# Fitting a helical minibinder to an ABM domain

The surface this binder covers has two main parts: a helix that mixes charged and hydrophobic side chains, and a nonpolar, proline-containing loop with backbone available for hydrogen bonding. Both belong to an ABM domain-containing protein from a Thermoleophilaceae bacterium.

The target sequence: MQVVQINWVVNPFRGDKFEHAWRSRAEAVLDYGASAYALFRSKEDPLKFTQLSYFEDKLDWDRYWLSEEISDARAEISGWYQVPLLPVWHSVVDASTRERAPAQSDG

The starting design, a 79-residue minibinder: SREERIARDLKEAADALHRLQDDVTDQEDAEVIFPALAAILRASEGGDLGEVVRSVRRAARRLGSDELRESARRLARRQ

Predicted complex (target, then binder):
């Protein structure tokens, strides 16, 4: 299991537009074999976004990132963010979630 | 089989490109890596090995990578 990180630095006055436009594109990694994703907006600098995508196979990320769908999406917003826009890979050392019990009825 | 050897050589080239990707610091260097990965993806789906060889060689020259040059040479032998 590996995670790829994209660090977006959005230009002034484009932060809300980027958040709105890119939410569905970040989620789209799930259609390319990712097991999980996250898109964060920094509280310290609301023009900085962190995109994490969890993949078993790096080539699946390449399929996503280099797809016509996502390449076109980046081109549509090319004036809104700064380059270089480079993937950074991490090995997952540890990750977990707590499985929640179903909500109990009041009855 | 020849198909299995090609798949192995494509995977090794992709791995080498991914290792170099960790070292690039500007978009221009990334621009030689991305087309080579795209060519590998197309070849994995039945596309042309010649495109992979040309794009991996271009990346090897631009980035000064002996590892990529050897990967391109191995793929060229499969053509």
């Amino acid at each position: 299991m590996q995670v790829v990180q994209i660090n977006w630095v959005v230009n002034p006055f484009r932060g809300d537009k980027f958040e709105h436009a890119w939410r569905s594109r970040a989620e789209a990694v799930l259609d390319y074999g990712a097991s999980a994703y996250a898109l964060f907006r920094s509280k310290e600098d609301p023009l900085k976004f962190t995109q994490l995508s969890y993949f078993e196979d790096k080539l699946d990320w390449d399929r996503y990132w280099l797809s016509e769908e996502i390449s076109d999406a980046r081109a549509e917003i090319s004036g809104w963010y700064q380059v270089p826009l480079l993937p950074v890979w991490h090995s997952v050392v540890d990750a977990s979630t707590r499985e929640r019990a179903p909500a109990q009825s009041d009855g | 089989s020849r198909e299995e050897r090609i798949a192995r050589d494509l995977k090794e080239a992709a791995d080498a490109l991914h290792r170099l990707q960790d070292d690039v610091t500007d978009q221009e260097d990334a621009e030689v890596i991305f087309p080579a990965l795209a060519a590998i993806l197309r070849a994995s789906e039945g596309g042309d090995l010649g495109e992979v060889v040309r794009s991996v060689r271009r990346a090897a020259r631009r980035l000064g990578s002996d590892e990529l040059r050897e990967s391109a040479r191995r793929l060229a032998r499969r053509q």

On the binder's first helix, Ala14 and His18 meet the target helix around Leu59, while Gln21 rests on target Pro87. On its second helix, Gln27 reaches the target loop, Phe34, Leu37 and Leu41 lie along the target helix, and Glu45 forms a salt bridge with target Arg63.

Each round edits the running best and is compared with it. The structures and the changes in binding all come from a computational model, and none is measured.

## The second helix and the surface beneath it

Round 1 tries Leu37Lys, and the design ranks far worse. Binder Leu37 lies against target Asp62, so a lysine might seem to offer a salt bridge, yet the model can no longer place the binder reliably. The leucine's close fit probably matters more than the opposite charge.

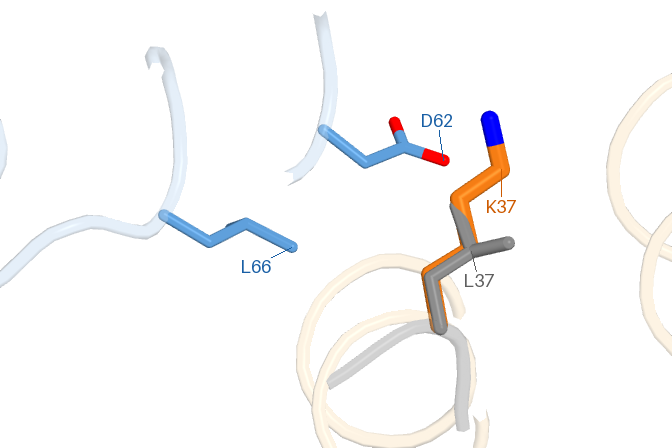
Leu37Lys beside target Asp62 and Leu66, with the old side chain gray, the new one orange and the target's residues blue. These views use one predicted model apiece and draw its polar contacts as dashes; the text goes by what most predictions agree on, which may be fewer bonds.

Ala30Glu, in round 2, brings a large predicted loss. The alanine just grazes target Leu86, and the glutamate variant has no dependable bound arrangement. A carboxylate beside a leucine may give up water without finding a polar partner.

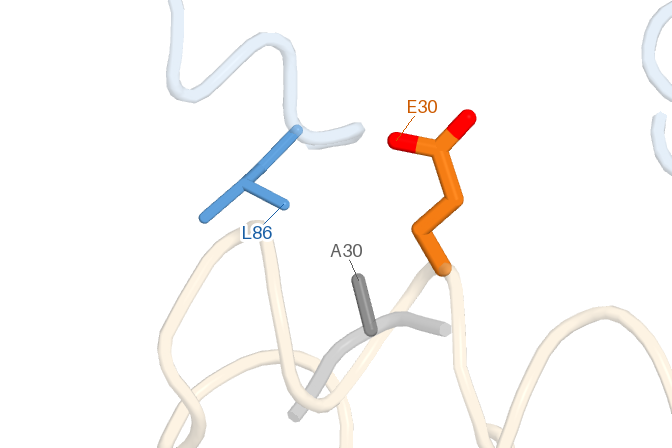
Ala30Glu near target Leu86, with the variant laid onto the earlier design's pose.

With Gln27Arg in round 3, computed binding goes down sharply. The glutamine sits against target Pro84 and hydrogen-bonds to the backbone of target Leu85. With arginine the docking becomes uncertain, perhaps because the longer, charged side chain cannot reproduce that geometry.

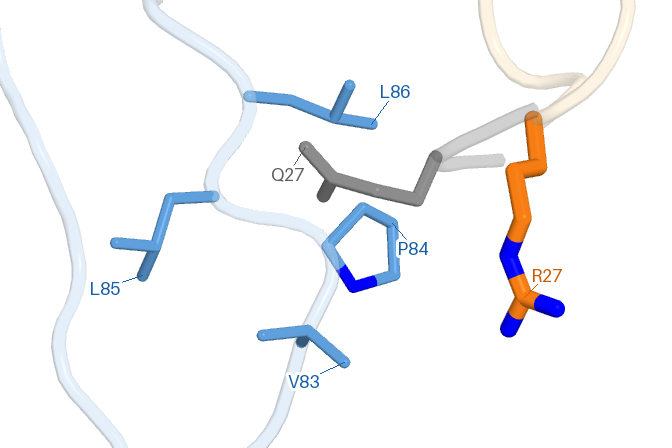
Gln27Arg beside target Val83, Pro84, Leu85 and Leu86.

## The first helix opposite target Asp62

Round 4 makes the edit His18Val, which is predicted to destabilize the complex greatly. The histidine does two jobs, resting against target Lys58 and Leu59 while hydrogen-bonding to Asp62. Valine's short side chain cannot make that bond, which may be why no convincing complex emerges.

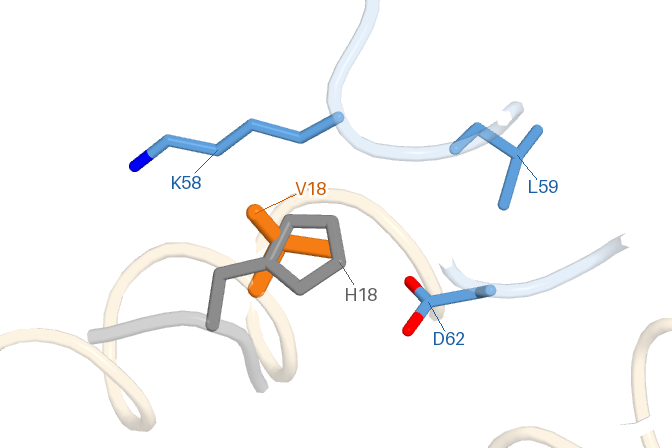
His18Val beside target Lys58, Leu59 and Asp62.

## Along the target loop

Gln27Ser, the edit in round 5, ranks worse. Serine can form hydrogen bonds, but it is probably too short to reach the backbone of target Leu85 as glutamine does. The model leaves the binder's placement in doubt.

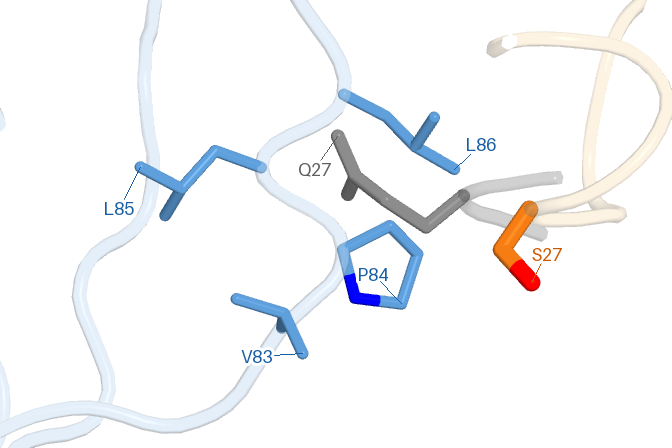
Gln27Ser with the target loop from Val83 to Leu86.

Round 6 tries Gln27Asp and is expected to reduce affinity. Again, no trustworthy arrangement replaces the glutamine's contacts with target Pro84 and Leu85. Aspartate is shorter and lacks the amide's hydrogen-bond donor, and either difference could matter.

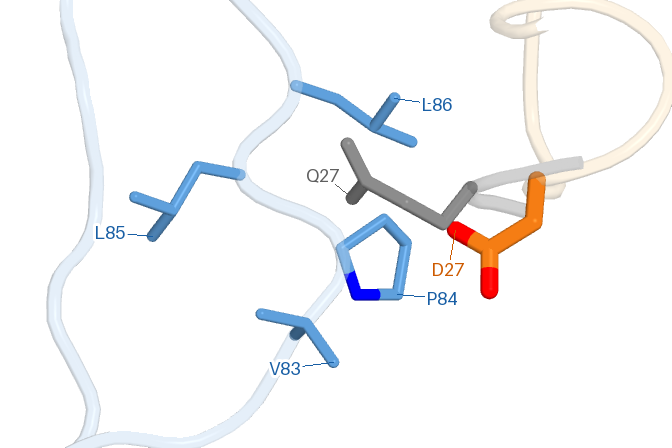
Gln27Asp with the target loop from Val83 to Leu86.

In round 7, Asp26Thr gives a large predicted gain. This residue sits in the loop joining the binder's first two helices, and both side chains only brush target Pro84 and Leu86, so its contacts do not explain the result. Removing a charge near nonpolar residues may help, or threonine may position the neighboring Gln27, which now also touches target Val83. The edit is carried forward into the running best.

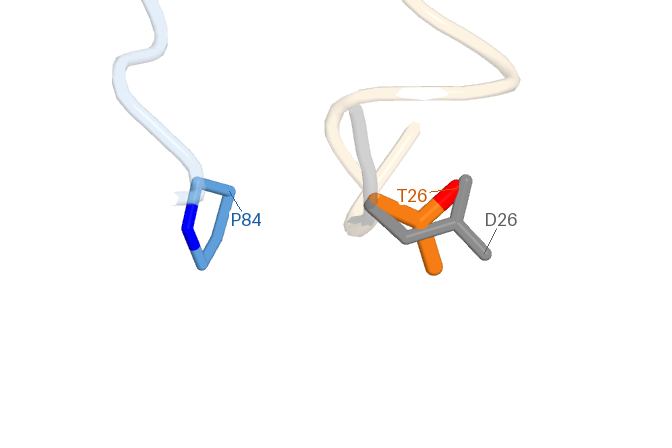
Asp26Thr near target Pro84.

## Across the target's helix, loop and strand

His18Tyr, in round 8, ranks far worse. Tyrosine keeps a ring and a hydrogen-bonding group, yet the model finds no secure fit to replace the histidine's hold on target Lys58, Leu59 and Asp62. Taken with the valine result, this suggests that the site needs both histidine's size and the placement of its polar atoms.

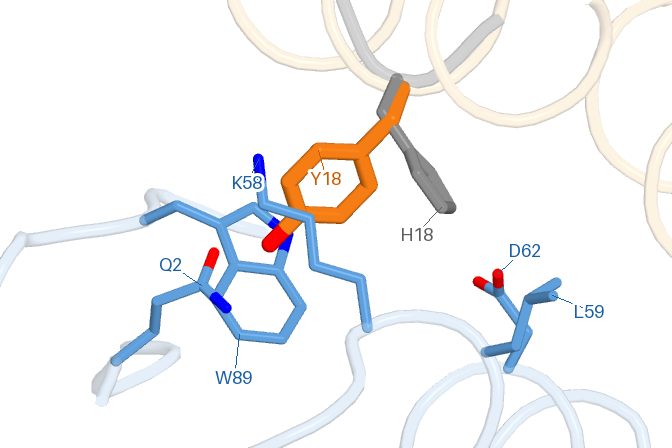
His18Tyr laid onto the earlier design's pose, among target Gln2, Lys58, Leu59, Asp62 and Trp89.

Round 9 combines Arg5Glu, Thr25Glu, Gln27Asp and Leu41Gln, and computed binding falls steeply. In the running best, binder Arg5 has no lasting contact, Thr25 skims target Pro84 and Leu86, Gln27 holds the target loop, and Leu41 lies across target Leu59, Asp62 and Arg63. The variant cannot be docked with confidence. Gln27Asp has already lost on its own, and a polar residue at position 41 may add to the cost, but the effects cannot be separated.

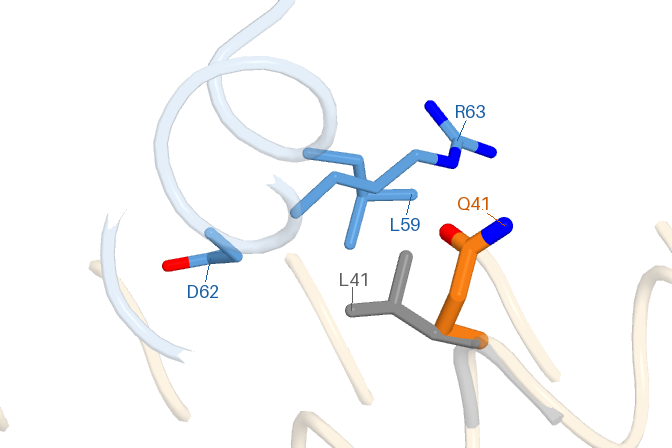
Leu41Gln beside target Leu59, Asp62 and Arg63, with the variant laid onto the earlier design's pose.

The edit in round 10, Asp22Ser, is a predicted loss. The aspartate, on the binder's first helix, makes glancing contact with Trp89 on a target strand, while serine keeps no consistent contact. So faint an interaction explains little, though the result shows that removing an acid does not always help.

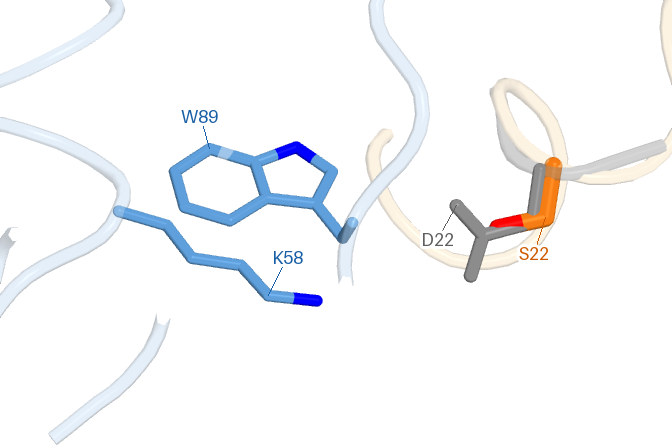
Asp22Ser near target Lys58 and Trp89.

Round 11 tests Gln27Asn, which is expected to reduce affinity substantially. Asparagine carries the same amide on a side chain one carbon shorter. It still meets target Pro84, but loses both the contact with Val83 and the hydrogen bond to the Leu85 backbone. The position appears to need an amide at just glutamine's reach.

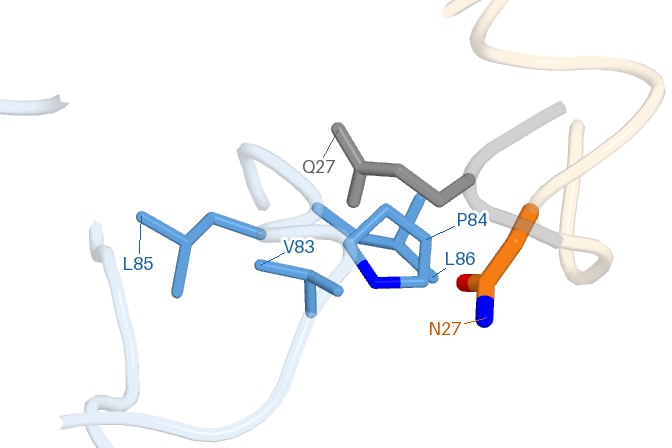
Gln27Asn beside target Val83, Pro84, Leu85 and Leu86.

His18Gln, Gln27Lys, Ala38Lys and Leu41Phe arrive together in round 12, and the design ranks far worse. They replace the side chains that hydrogen-bond to target Asp62 and Leu85, put a charge where alanine lightly touches target Leu66, and enlarge the residue lying over target Leu59, Asp62 and Arg63. No reliable complex is predicted, and no single edit can take the blame.

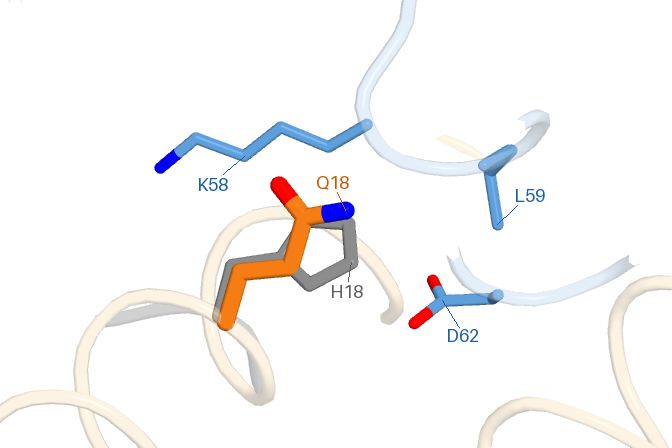
His18Gln beside target Lys58, Leu59 and Asp62, with the variant laid onto the earlier design's pose.

## The target helix from Asp62 to Leu66

Phe34Tyr, in round 13, is predicted to stabilize the complex. The ring stays against target Trp65 and Leu66, and the tyrosine adds a hydrogen bond to Trp65. The likely benefit is a new polar interaction that costs none of the existing packing. Tyr34 joins Thr26 in the running best.

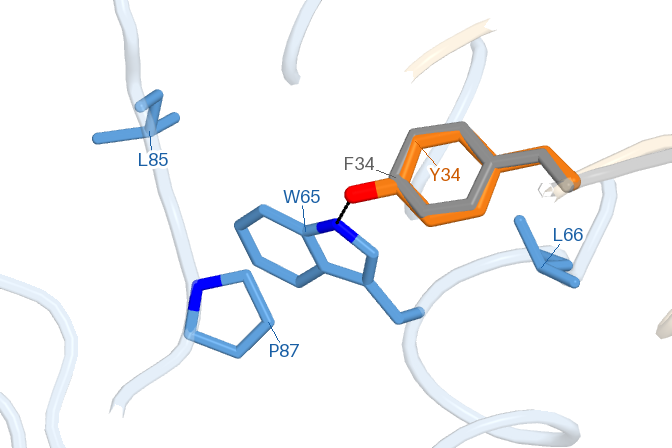
Phe34Tyr among target Trp65, Leu66, Leu85 and Pro87.

Round 14 tries Leu37Asn, with a large predicted loss. Asparagine is close to leucine in size and could in principle hydrogen-bond to target Asp62, but the binder is left without a well-defined position. Both a charged and a neutral polar replacement have now lost, which suggests that this spot favors nonpolar packing despite the nearby acid.

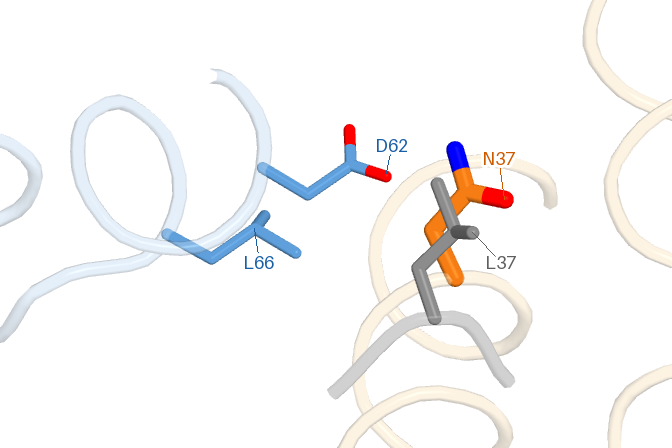
Leu37Asn beside target Asp62 and Leu66.

## The edges of the interface

With Asp48Ser in round 15, computed binding is essentially unchanged. Neither side chain at this binder loop position stays in contact with the target. Elsewhere, the starting design's salt bridge between binder Glu45 and target Arg63 reappears, with no evident benefit. The running best keeps Asp48.

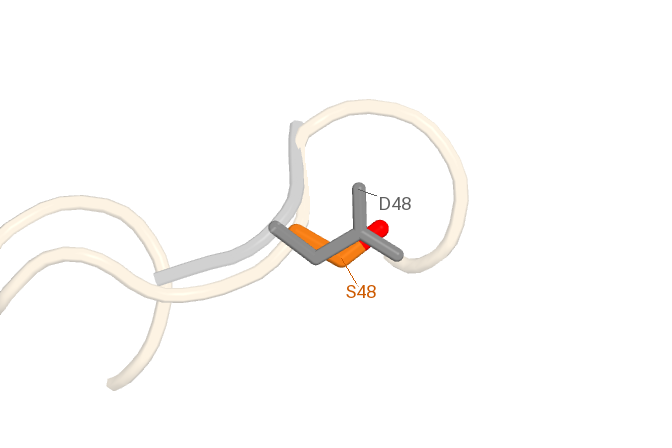
Asp48Ser, with no target residue close enough to be drawn.

Round 16 combines Lys11Arg, Ala30Asn, Ser44Leu and Arg58Phe, and the design ranks better. On the binder's first helix, Lys11 has no regular partner, whereas Arg11 forms a salt bridge with target Asp57 and leans on Leu59. On the second, Asn30 settles against target Leu86, which alanine only grazes, and Leu44 gains a light touch on target Leu59. Binder position 58, on the third helix, has no persistent contact before or after.

Arg11 and Asn30 are plausible contributors, but no variant isolates either. The contrast with Ala30Glu hints that position 30 has room for a neutral side chain but not a longer, charged one. All four edits are kept.

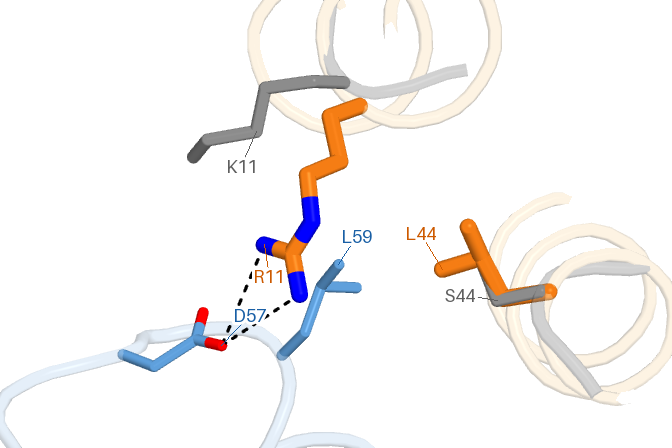
Lys11Arg and Ser44Leu with target Asp57 and Leu59.

## The interface as a whole

The overall best is the design from round 16, carrying Lys11Arg, Asp26Thr, Ala30Asn, Phe34Tyr, Ser44Leu and Arg58Phe. It ranks far better than the start, and its interface is predicted with confidence.

Its sequence: SREERIARDLREAADALHRLQDDVTTQEDNEVIYPALAAILRALEGGDLGEVVRSVRFAARRLGSDELRESARRLARRQ

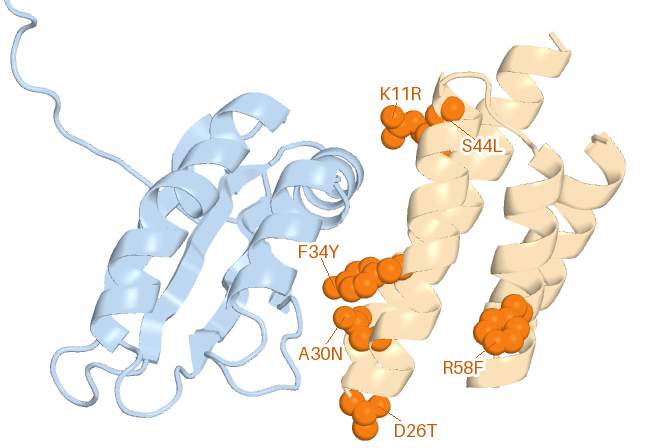
The whole final complex, with the target pale blue, the binder pale orange and the side chains that differ from the start as orange spheres.

Against the target helix, the predictions favor histidine at binder position 18 for its packing and its bond to target Asp62, leucine at 37, and an aromatic ring at 34, preferably a tyrosine that can bond to target Trp65. Binder Ala14 and Leu41 complete this face, though neither is tested alone.

Against the target loop, they favor glutamine at binder position 27, long enough to reach the target's Leu85 backbone, with threonine in place of aspartate at 26. Binder Asp22 is better kept than changed to serine, while arginine at 11 and asparagine at 30 are supported only as part of a group.

The predictions disfavor polar replacements at binder position 37, glutamate at 30, and shorter or longer substitutes at 18 and 27. In the model, this target prefers a binder that keeps the central hydrogen bonds and packing intact and builds around them.